# Mutating a minibinder against a FAS1 domain

Target, a FAS1 domain-containing protein from Actinomycetes: MPTASPSGPGCAALPTSGPGSVAQLAGQPLGTALSQIPDLSTLADVAKRGNLVDTLNSAKDITVFAPDNSGFRKVPQDQLNRFLGNRHELARLLTYHVVQGRKSPADLEKGQIATLEGGKVTVKREDDTLKVNDAKVTCGPIQTKNATVYIIDSVLKPRG

Starting binder, 64 residues: SYDDFTEEELRNSFRLIREFYRGDPEALRRAMRRAYEAFRGTENEELRELARELFEEYLEEERQ

The target's site includes helical residues around Thr55 and His88, strand residues such as Gln100 and Ala114, and loops bearing Lys60, Leu116 and Glu117. Binder residues discussed here are all numbered below 40, and target residues above 50.

All structures and effects on binding come from computer prediction, not laboratory measurement. Each variant is built on the incumbent, the best design so far, and compared with it.

## The first helix and its neighbours

Is affinity predicted to improve with valine in place of Phe5, asparagine in place of Phe20, glutamate in place of Arg22 and glycine in place of Ala38? Phe5 rests on target Gln100, Phe20 nestles among Leu52, Thr55, Leu56, Thr95 and Leu116, Arg22 hydrogen-bonds to Asn51 and Thr55, and Ala38 grazes Gly118.

Result: No, predicted affinity drops sharply, and no reliable complex emerges. Putting a polar side chain in Phe20's largely hydrophobic pocket is a plausible cause.

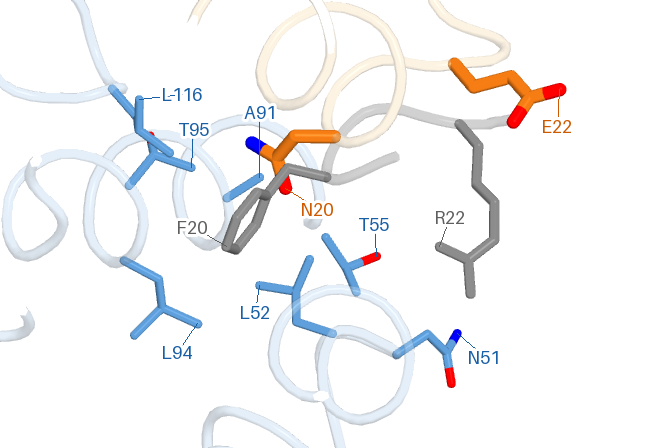
Asparagine at 20 and glutamate at 22 near target Asn51, Leu52 and Thr55, with old side chains gray, new ones orange and target residues blue. Only one of the repeated predictions is pictured each time, with dashes for its possible hydrogen bonds; the text counts only contacts that most of the models share.

Do phenylalanine in place of Tyr2, histidine in place of Ile17, asparagine in place of Arg22 and proline in place of Ala27 disrupt the modelled association? Tyr2 lies against target Ala114 and Lys120 and hydrogen-bonds to Gly118's backbone. Ile17 touches Leu116, Arg22 bonds to Asn51 and Thr55, and Ala27 meets His88.

Result: Yes, severely. The hydrogen bonds from positions 2 and 22 vanish, as does Ser13's to Gln100, although His17 bonds to Leu116's backbone. Proline may also strain the second helix.

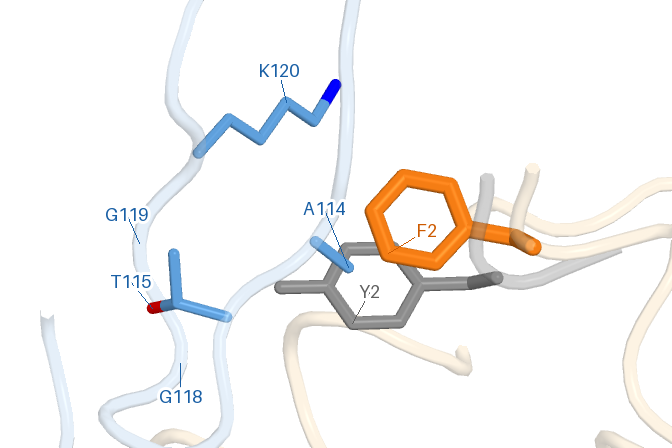
Phenylalanine at 2 beside target Ala114, Gly118 and Lys120.

What happens to predicted binding with histidine in place of Tyr2, phenylalanine in place of Tyr21 and asparagine in place of Ala35? Tyr2 contacts Ala114, Gly118 and Lys120. Tyr21 leans on His88 and Ala91 and hydrogen-bonds to Arg92's backbone, while Ala35 has no steady partner.

Result: It likely stays put. His2 keeps only Ala114, Phe21 packs against all of tyrosine's partners, and Asn35 finds none. Neither tyrosine hydroxyl seems essential, though a new bond from binder Arg30 to His88 may compensate.

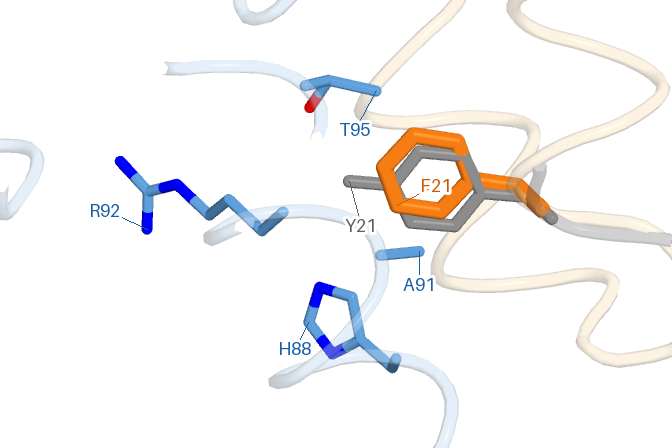
Phenylalanine at 21 beside target His88, Ala91 and Arg92.

Would serine in place of both Asn12 and Phe20, with aspartate in place of Ala27, be expected to raise or lower binding? Asn12 touches target Lys60, Phe20 fills the pocket by Leu52, and Ala27 meets His88.

Result: Lower it greatly, most likely, with no dependable placement on the target. Serine is probably too small and polar to substitute for the ring at 20.

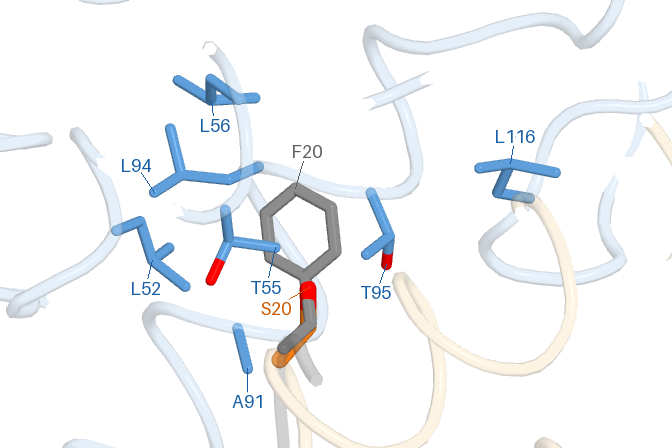
Serine at 20 among target Leu52, Leu56, Thr95 and Leu116.

Is a variant with aspartate in place of Glu9, glycine in place of Asn12 and phenylalanine in place of Tyr21 a predicted improvement? These positions contact Gln100, Lys60 and the His88 helix, respectively.

Result: No, a step backward. Asp9 keeps Gln100, but Gly12 loses Lys60 and Phe21 loses His88. Since Phe21 was tolerated earlier, suspicion falls on the other mutations, especially the helix-weakening glycine.

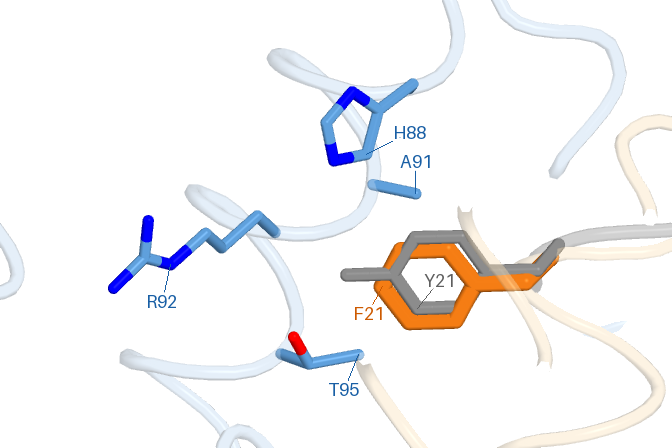
Phenylalanine at 21 with target His88, Ala91, Arg92 and Thr95.

Are phenylalanine in place of Tyr2, alanine in place of Met32 and asparagine in place of Ala35 likely to hurt the interaction? Only Tyr2 has steady target contacts, with Ala114, Gly118 and Lys120.

Result: Yes, they likely hurt it. Phe2 keeps its packing but loses the Gly118 bond, while Asn35 gains one to Leu116's backbone. That exchange does not clearly explain the decline; Met32 may support the binder's own fold.

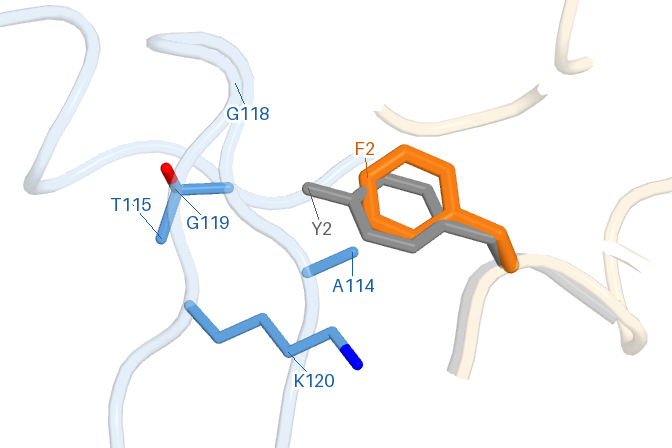
Phenylalanine at 2 near target Ala114, Thr115, Gly118 and Lys120.

## Around target Gln100, Lys60 and His88

Does computed affinity improve with leucine in place of Phe5, glutamate in place of Leu16 and tyrosine in place of Phe20? Phe5 touches Gln100, Leu16 covers Ala59 and Leu116, and Phe20 occupies its pocket.

Result: No, computed affinity falls steeply. Leu5 and Tyr20 keep the old partners, while Glu16 trades Leu116 for a bond to Lys60's backbone. Burying a charge and a hydroxyl on this greasy surface may be costly.

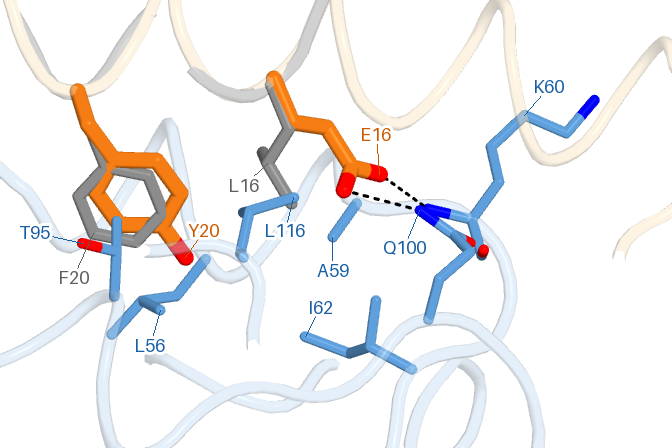
Tyrosine at 20 and glutamate at 16 near target Leu56, Ala59, Lys60 and Leu116.

Is association predicted to suffer with valine in place of Phe5 and tyrosine in place of both Glu9 and Asn12? Phe5 and Glu9 rest on Gln100, and Asn12 on Lys60.

Result: Yes, badly, leaving no trustworthy bound arrangement. The new rings may crowd this edge, or valine may be too small at 5.

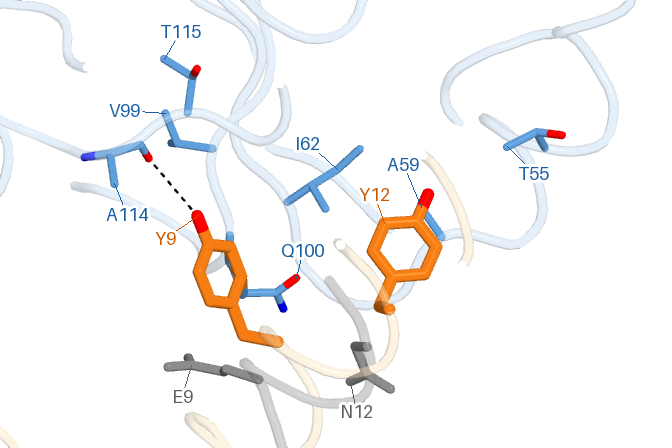
Tyrosines at 9 and 12 near target Ala59, Ile62 and Gln100.

What happens to modelled binding with methionine in place of Glu9, tyrosine in place of Leu16 and asparagine in place of Ala27? Glu9 touches Gln100, Leu16 touches Ala59 and Leu116, and Ala27 touches His88.

Result: It likely holds level. Each replacement keeps those partners. Tyr16 also bonds to Lys60's backbone and, unlike glutamate, still covers Leu116. Gains such as a salt bridge from binder Glu8 to Lys60 may offset losses such as Phe20's contact with Leu56.

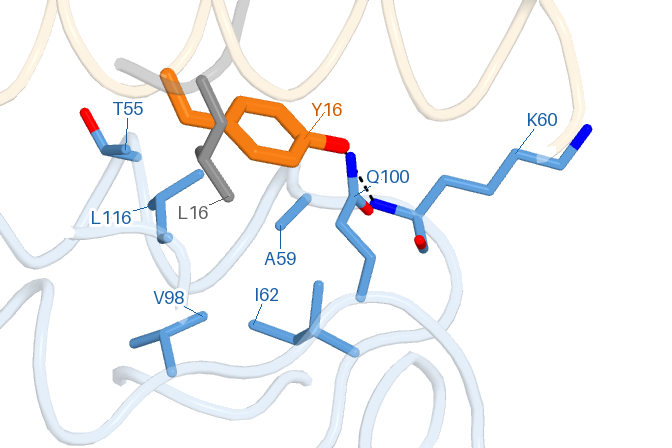
Tyrosine at 16 beside target Ala59, Lys60 and Leu116.

Should methionine in place of Asp4, leucine in place of Phe5 and isoleucine in place of Tyr21 raise or lower predicted binding? Asp4 has no steady partner, Phe5 meets Gln100, and Tyr21 spans His88, Ala91 and Arg92.

Result: Lower it considerably, most likely. Met4 brushes Lys110 and Leu5 keeps Gln100, but Ile21 merely grazes Ala91. A short, branched side chain seems a poor substitute for that flat ring.

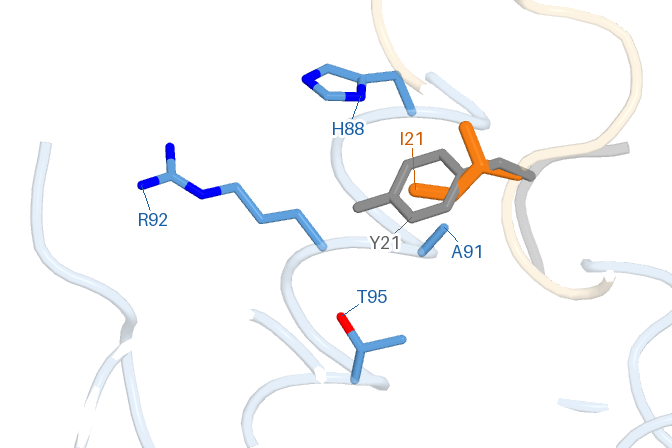
Isoleucine at 21 facing target His88, Ala91 and Arg92.

Are tryptophan in place of Tyr21, valine in place of Ala27 and tyrosine in place of Arg34 predicted to improve on the incumbent? Tyr21 and Ala27 both touch His88. Arg34 forms a salt bridge and a hydrogen bond with Glu117, close to the like-charged Arg92.

Result: No, a long step backward, with no credible docking. Added bulk near His88 and removal of the salt bridge are both possible causes.

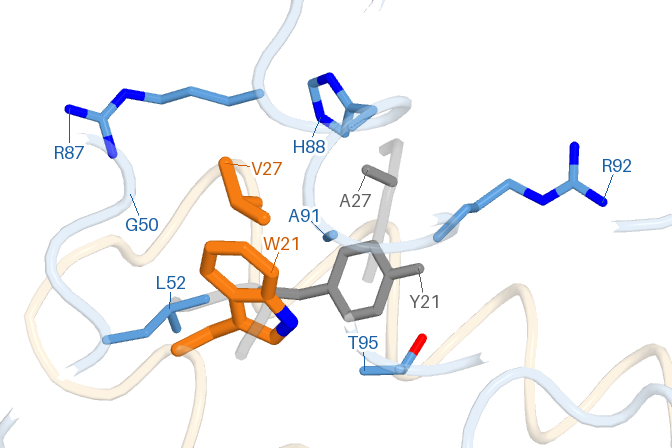
Tryptophan at 21 and valine at 27 near target His88, Ala91 and Arg92.

## The rim and the central pocket

Are histidine in place of Tyr2, glutamine in place of Glu9 and lysine in place of Glu19 likely to hurt the interaction? Tyr2 contacts Ala114, Gly118 and Lys120, and Glu9 meets Gln100. Glu19 rests on Thr55 and hydrogen-bonds to Ser58.

Result: No, they should actually help, and this variant becomes the incumbent, carrying all three forward. His2 keeps only Ala114, while Gln9 and Lys19 retain the old contacts. The contacts do not explain the gain, though the more positive charge might contribute.

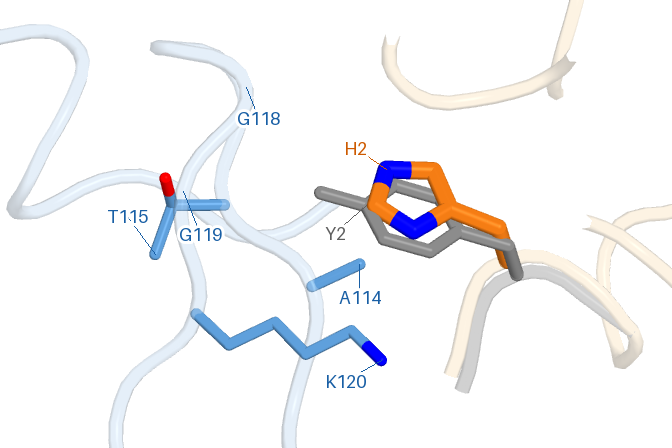
Histidine at 2 near target Ala114, Gly118 and Lys120.

Does predicted affinity improve with phenylalanine in place of Leu16, leucine in place of Phe20, tryptophan in place of Tyr21 and lysine in place of Arg34? Leu16 and Phe20 share Leu116, Tyr21 lies along the His88 helix, and Arg34 pairs with Glu117.

Result: No, predicted affinity drops heavily. Phe16 adds Thr55 and Lys34 preserves the salt bridge, but Leu20 loses Leu52, Leu56, Thr95 and Leu116, and Trp21 loses the Arg92 bond. Hydrophobicity alone seems insufficient at 20.

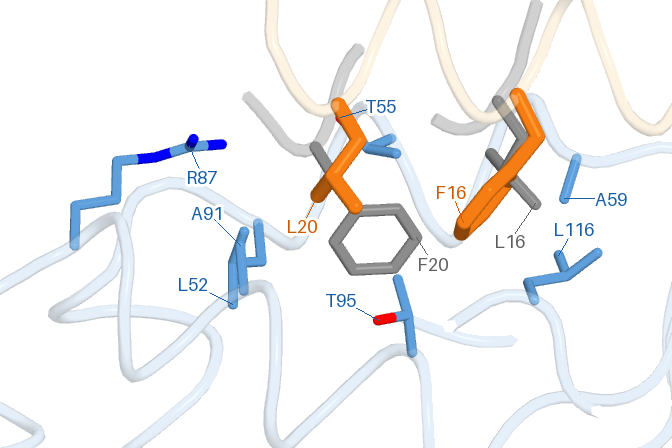
Leucine at 20 and phenylalanine at 16 near target Leu52, Thr55, Ala59 and Leu116.

Do tyrosine in place of Phe5, leucine in place of Asn12, isoleucine in place of Ala27 and phenylalanine in place of Arg30 disrupt the computed association? Phe5 now touches Gln100 and Ala114, Asn12 meets Lys60, Ala27 meets His88, and Arg30 skims it.

Result: Yes, drastically, and no convincing complex forms. Larger hydrophobic groups may suit these polar edges poorly, but no single cause can be identified.

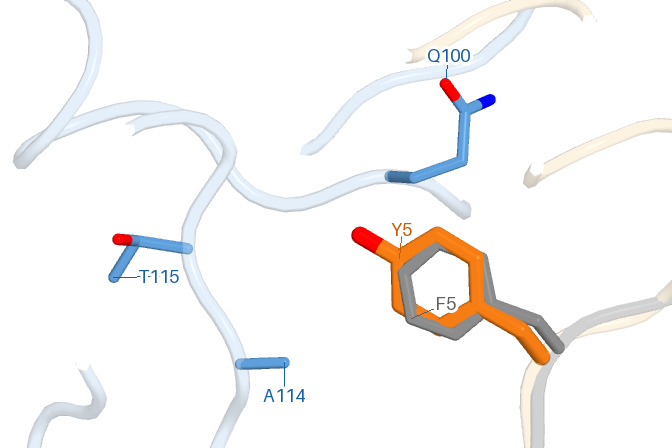
Tyrosine at 5, overlaid on the earlier design's pose, beside target Gln100, Ala114 and Thr115.

## The second helix and the N-terminus

What happens to expected binding with valine in place of Ile17, proline in place of Arg30 and asparagine in place of Arg34? Ile17 touches Leu116, Arg30 skims His88, and Arg34 contacts Arg92 and Glu117.

Result: It likely goes down. Val17 keeps Leu116, Pro30 has no steady partner, and Asn34 only brushes Glu117 and Gly118. The lost salt bridge and a proline within the helix may both contribute.

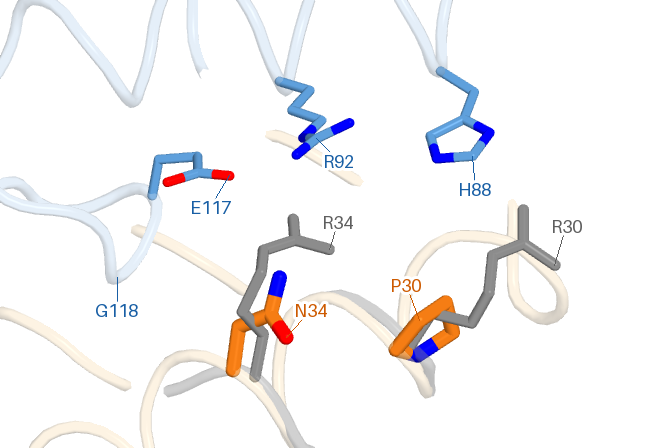
Asparagine at 34 and proline at 30 near target His88, Arg92 and Glu117.

Would aspartate in place of Asn12, glutamate in place of Asp24, glycine in place of Ala27 and asparagine in place of Ala35 be expected to raise or lower binding? Asn12 meets Lys60, Asp24 grazes His88, Ala27 rests on it, and Ala35 has no steady partner.

Result: Raise it, most likely, and all four pass into the new incumbent. Asp12 stays against Lys60, which gains a salt bridge from binder Glu8. Glu24 reaches Arg87 and His88 as Gly27 recedes, and Asn35 bonds to Leu116's backbone. Acids near basic target residues plausibly help, though no mutation is isolated.

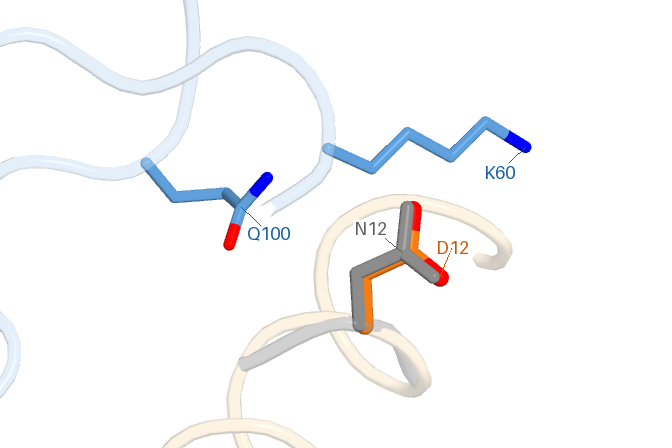
Aspartate at 12 with target Lys60 and Gln100.

Is a variant with methionine in place of both Ser1 and His2, histidine in place of Asn35 and serine in place of Ala38 a predicted improvement? Ser1 makes a backbone hydrogen bond with Gln112, His2 now touches Ala114 and Lys120, Asn35 bonds to Leu116, and Ala38 grazes Gly118.

Result: No, a step backward. Met1 shifts to Asp107, Lys110 and Ile113, Met2 keeps only Ala114, and Ser38 changes little. The hydrogen bonds from 1 and 35 disappear, and the new packing apparently fails to compensate.

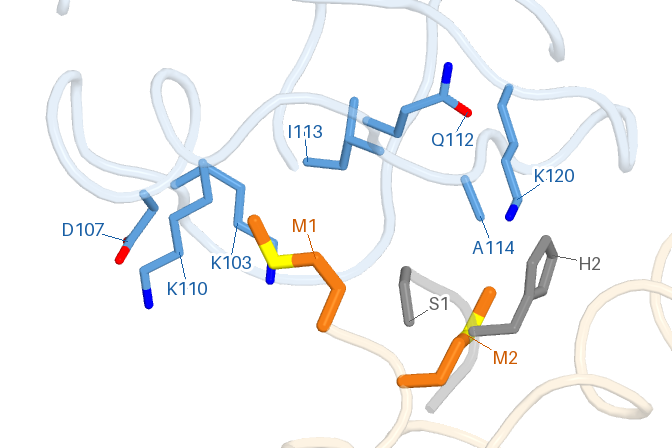
Methionines at 1 and 2 near target Asp107, Lys110, Ile113 and Ala114.

Are aspartate in place of both Ser1 and Glu24, tyrosine in place of Phe5 and leucine in place of Lys19 likely to hurt the interaction? Ser1 bonds to Gln112, Glu24 touches Arg87 and His88, Phe5 meets Gln100 and Ala114, and Lys19 contacts Thr55 and Ser58.

Result: Yes, they likely hurt it. Both aspartates barely reach the target, Tyr5 loses Ala114, and Leu19 keeps Thr55 but cannot bond to Ser58. Glu8's salt bridge also goes, so several small losses probably add up.

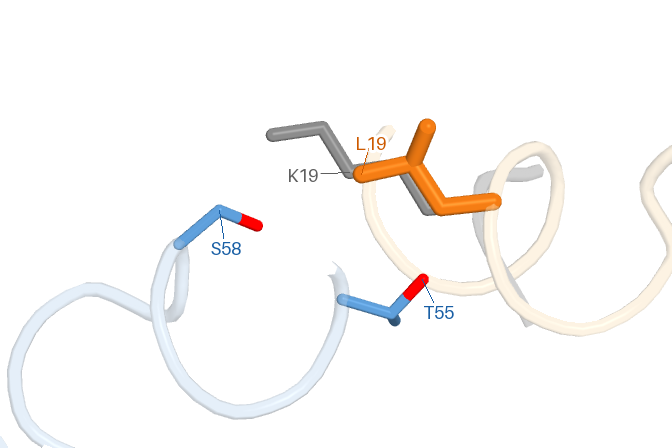
Leucine at 19 beside target Thr55 and Ser58.

## What the target asks of a binder

The best design overall carries His2, Gln9, Asp12, Lys19, Glu24, Gly27 and Asn35, and is predicted to bind better than the start, with a confidently modelled interface.

Final binder: SHDDFTEEQLRDSFRLIRKFYRGEPEGLRRAMRRNYEAFRGTENEELRELARELFEEYLEEERQ

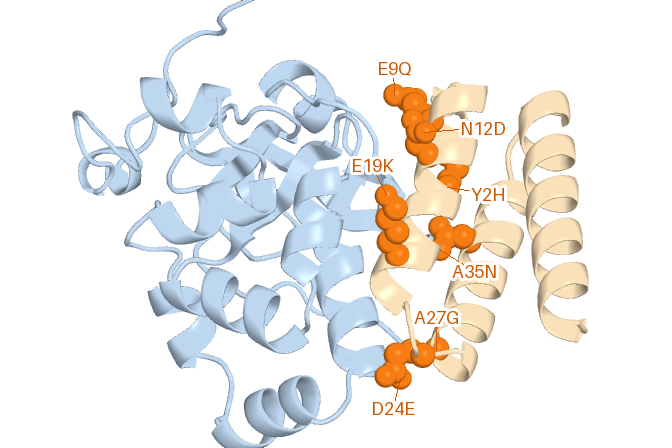
The final complex, target pale blue and binder pale orange, with side chains that differ from the start as orange spheres.

Because mutations always come in groups, preferences at individual positions are inferences. The predictions favor Phe20 in the pocket formed by target Leu52, Thr55, Leu56, Thr95 and Leu116; every variant replacing it fares far worse. Beside it they favor hydrophobic cover of Leu116 from positions 16 and 17, tyrosine or perhaps phenylalanine at 21 against the His88 helix, Phe5 on Gln100, and Arg34 paired with Glu117.

At the rim, the predictions favor polar side chains: acids at 8 and 12 near Lys60, glutamate at 24 reaching Arg87 and His88, and a hydrogen-bonding residue at 19 for Ser58. They disfavor charged or polar groups in the hydrophobic centre, tryptophan or isoleucine at 21, bulky hydrophobic residues at 12 and 27, and proline in the second helix.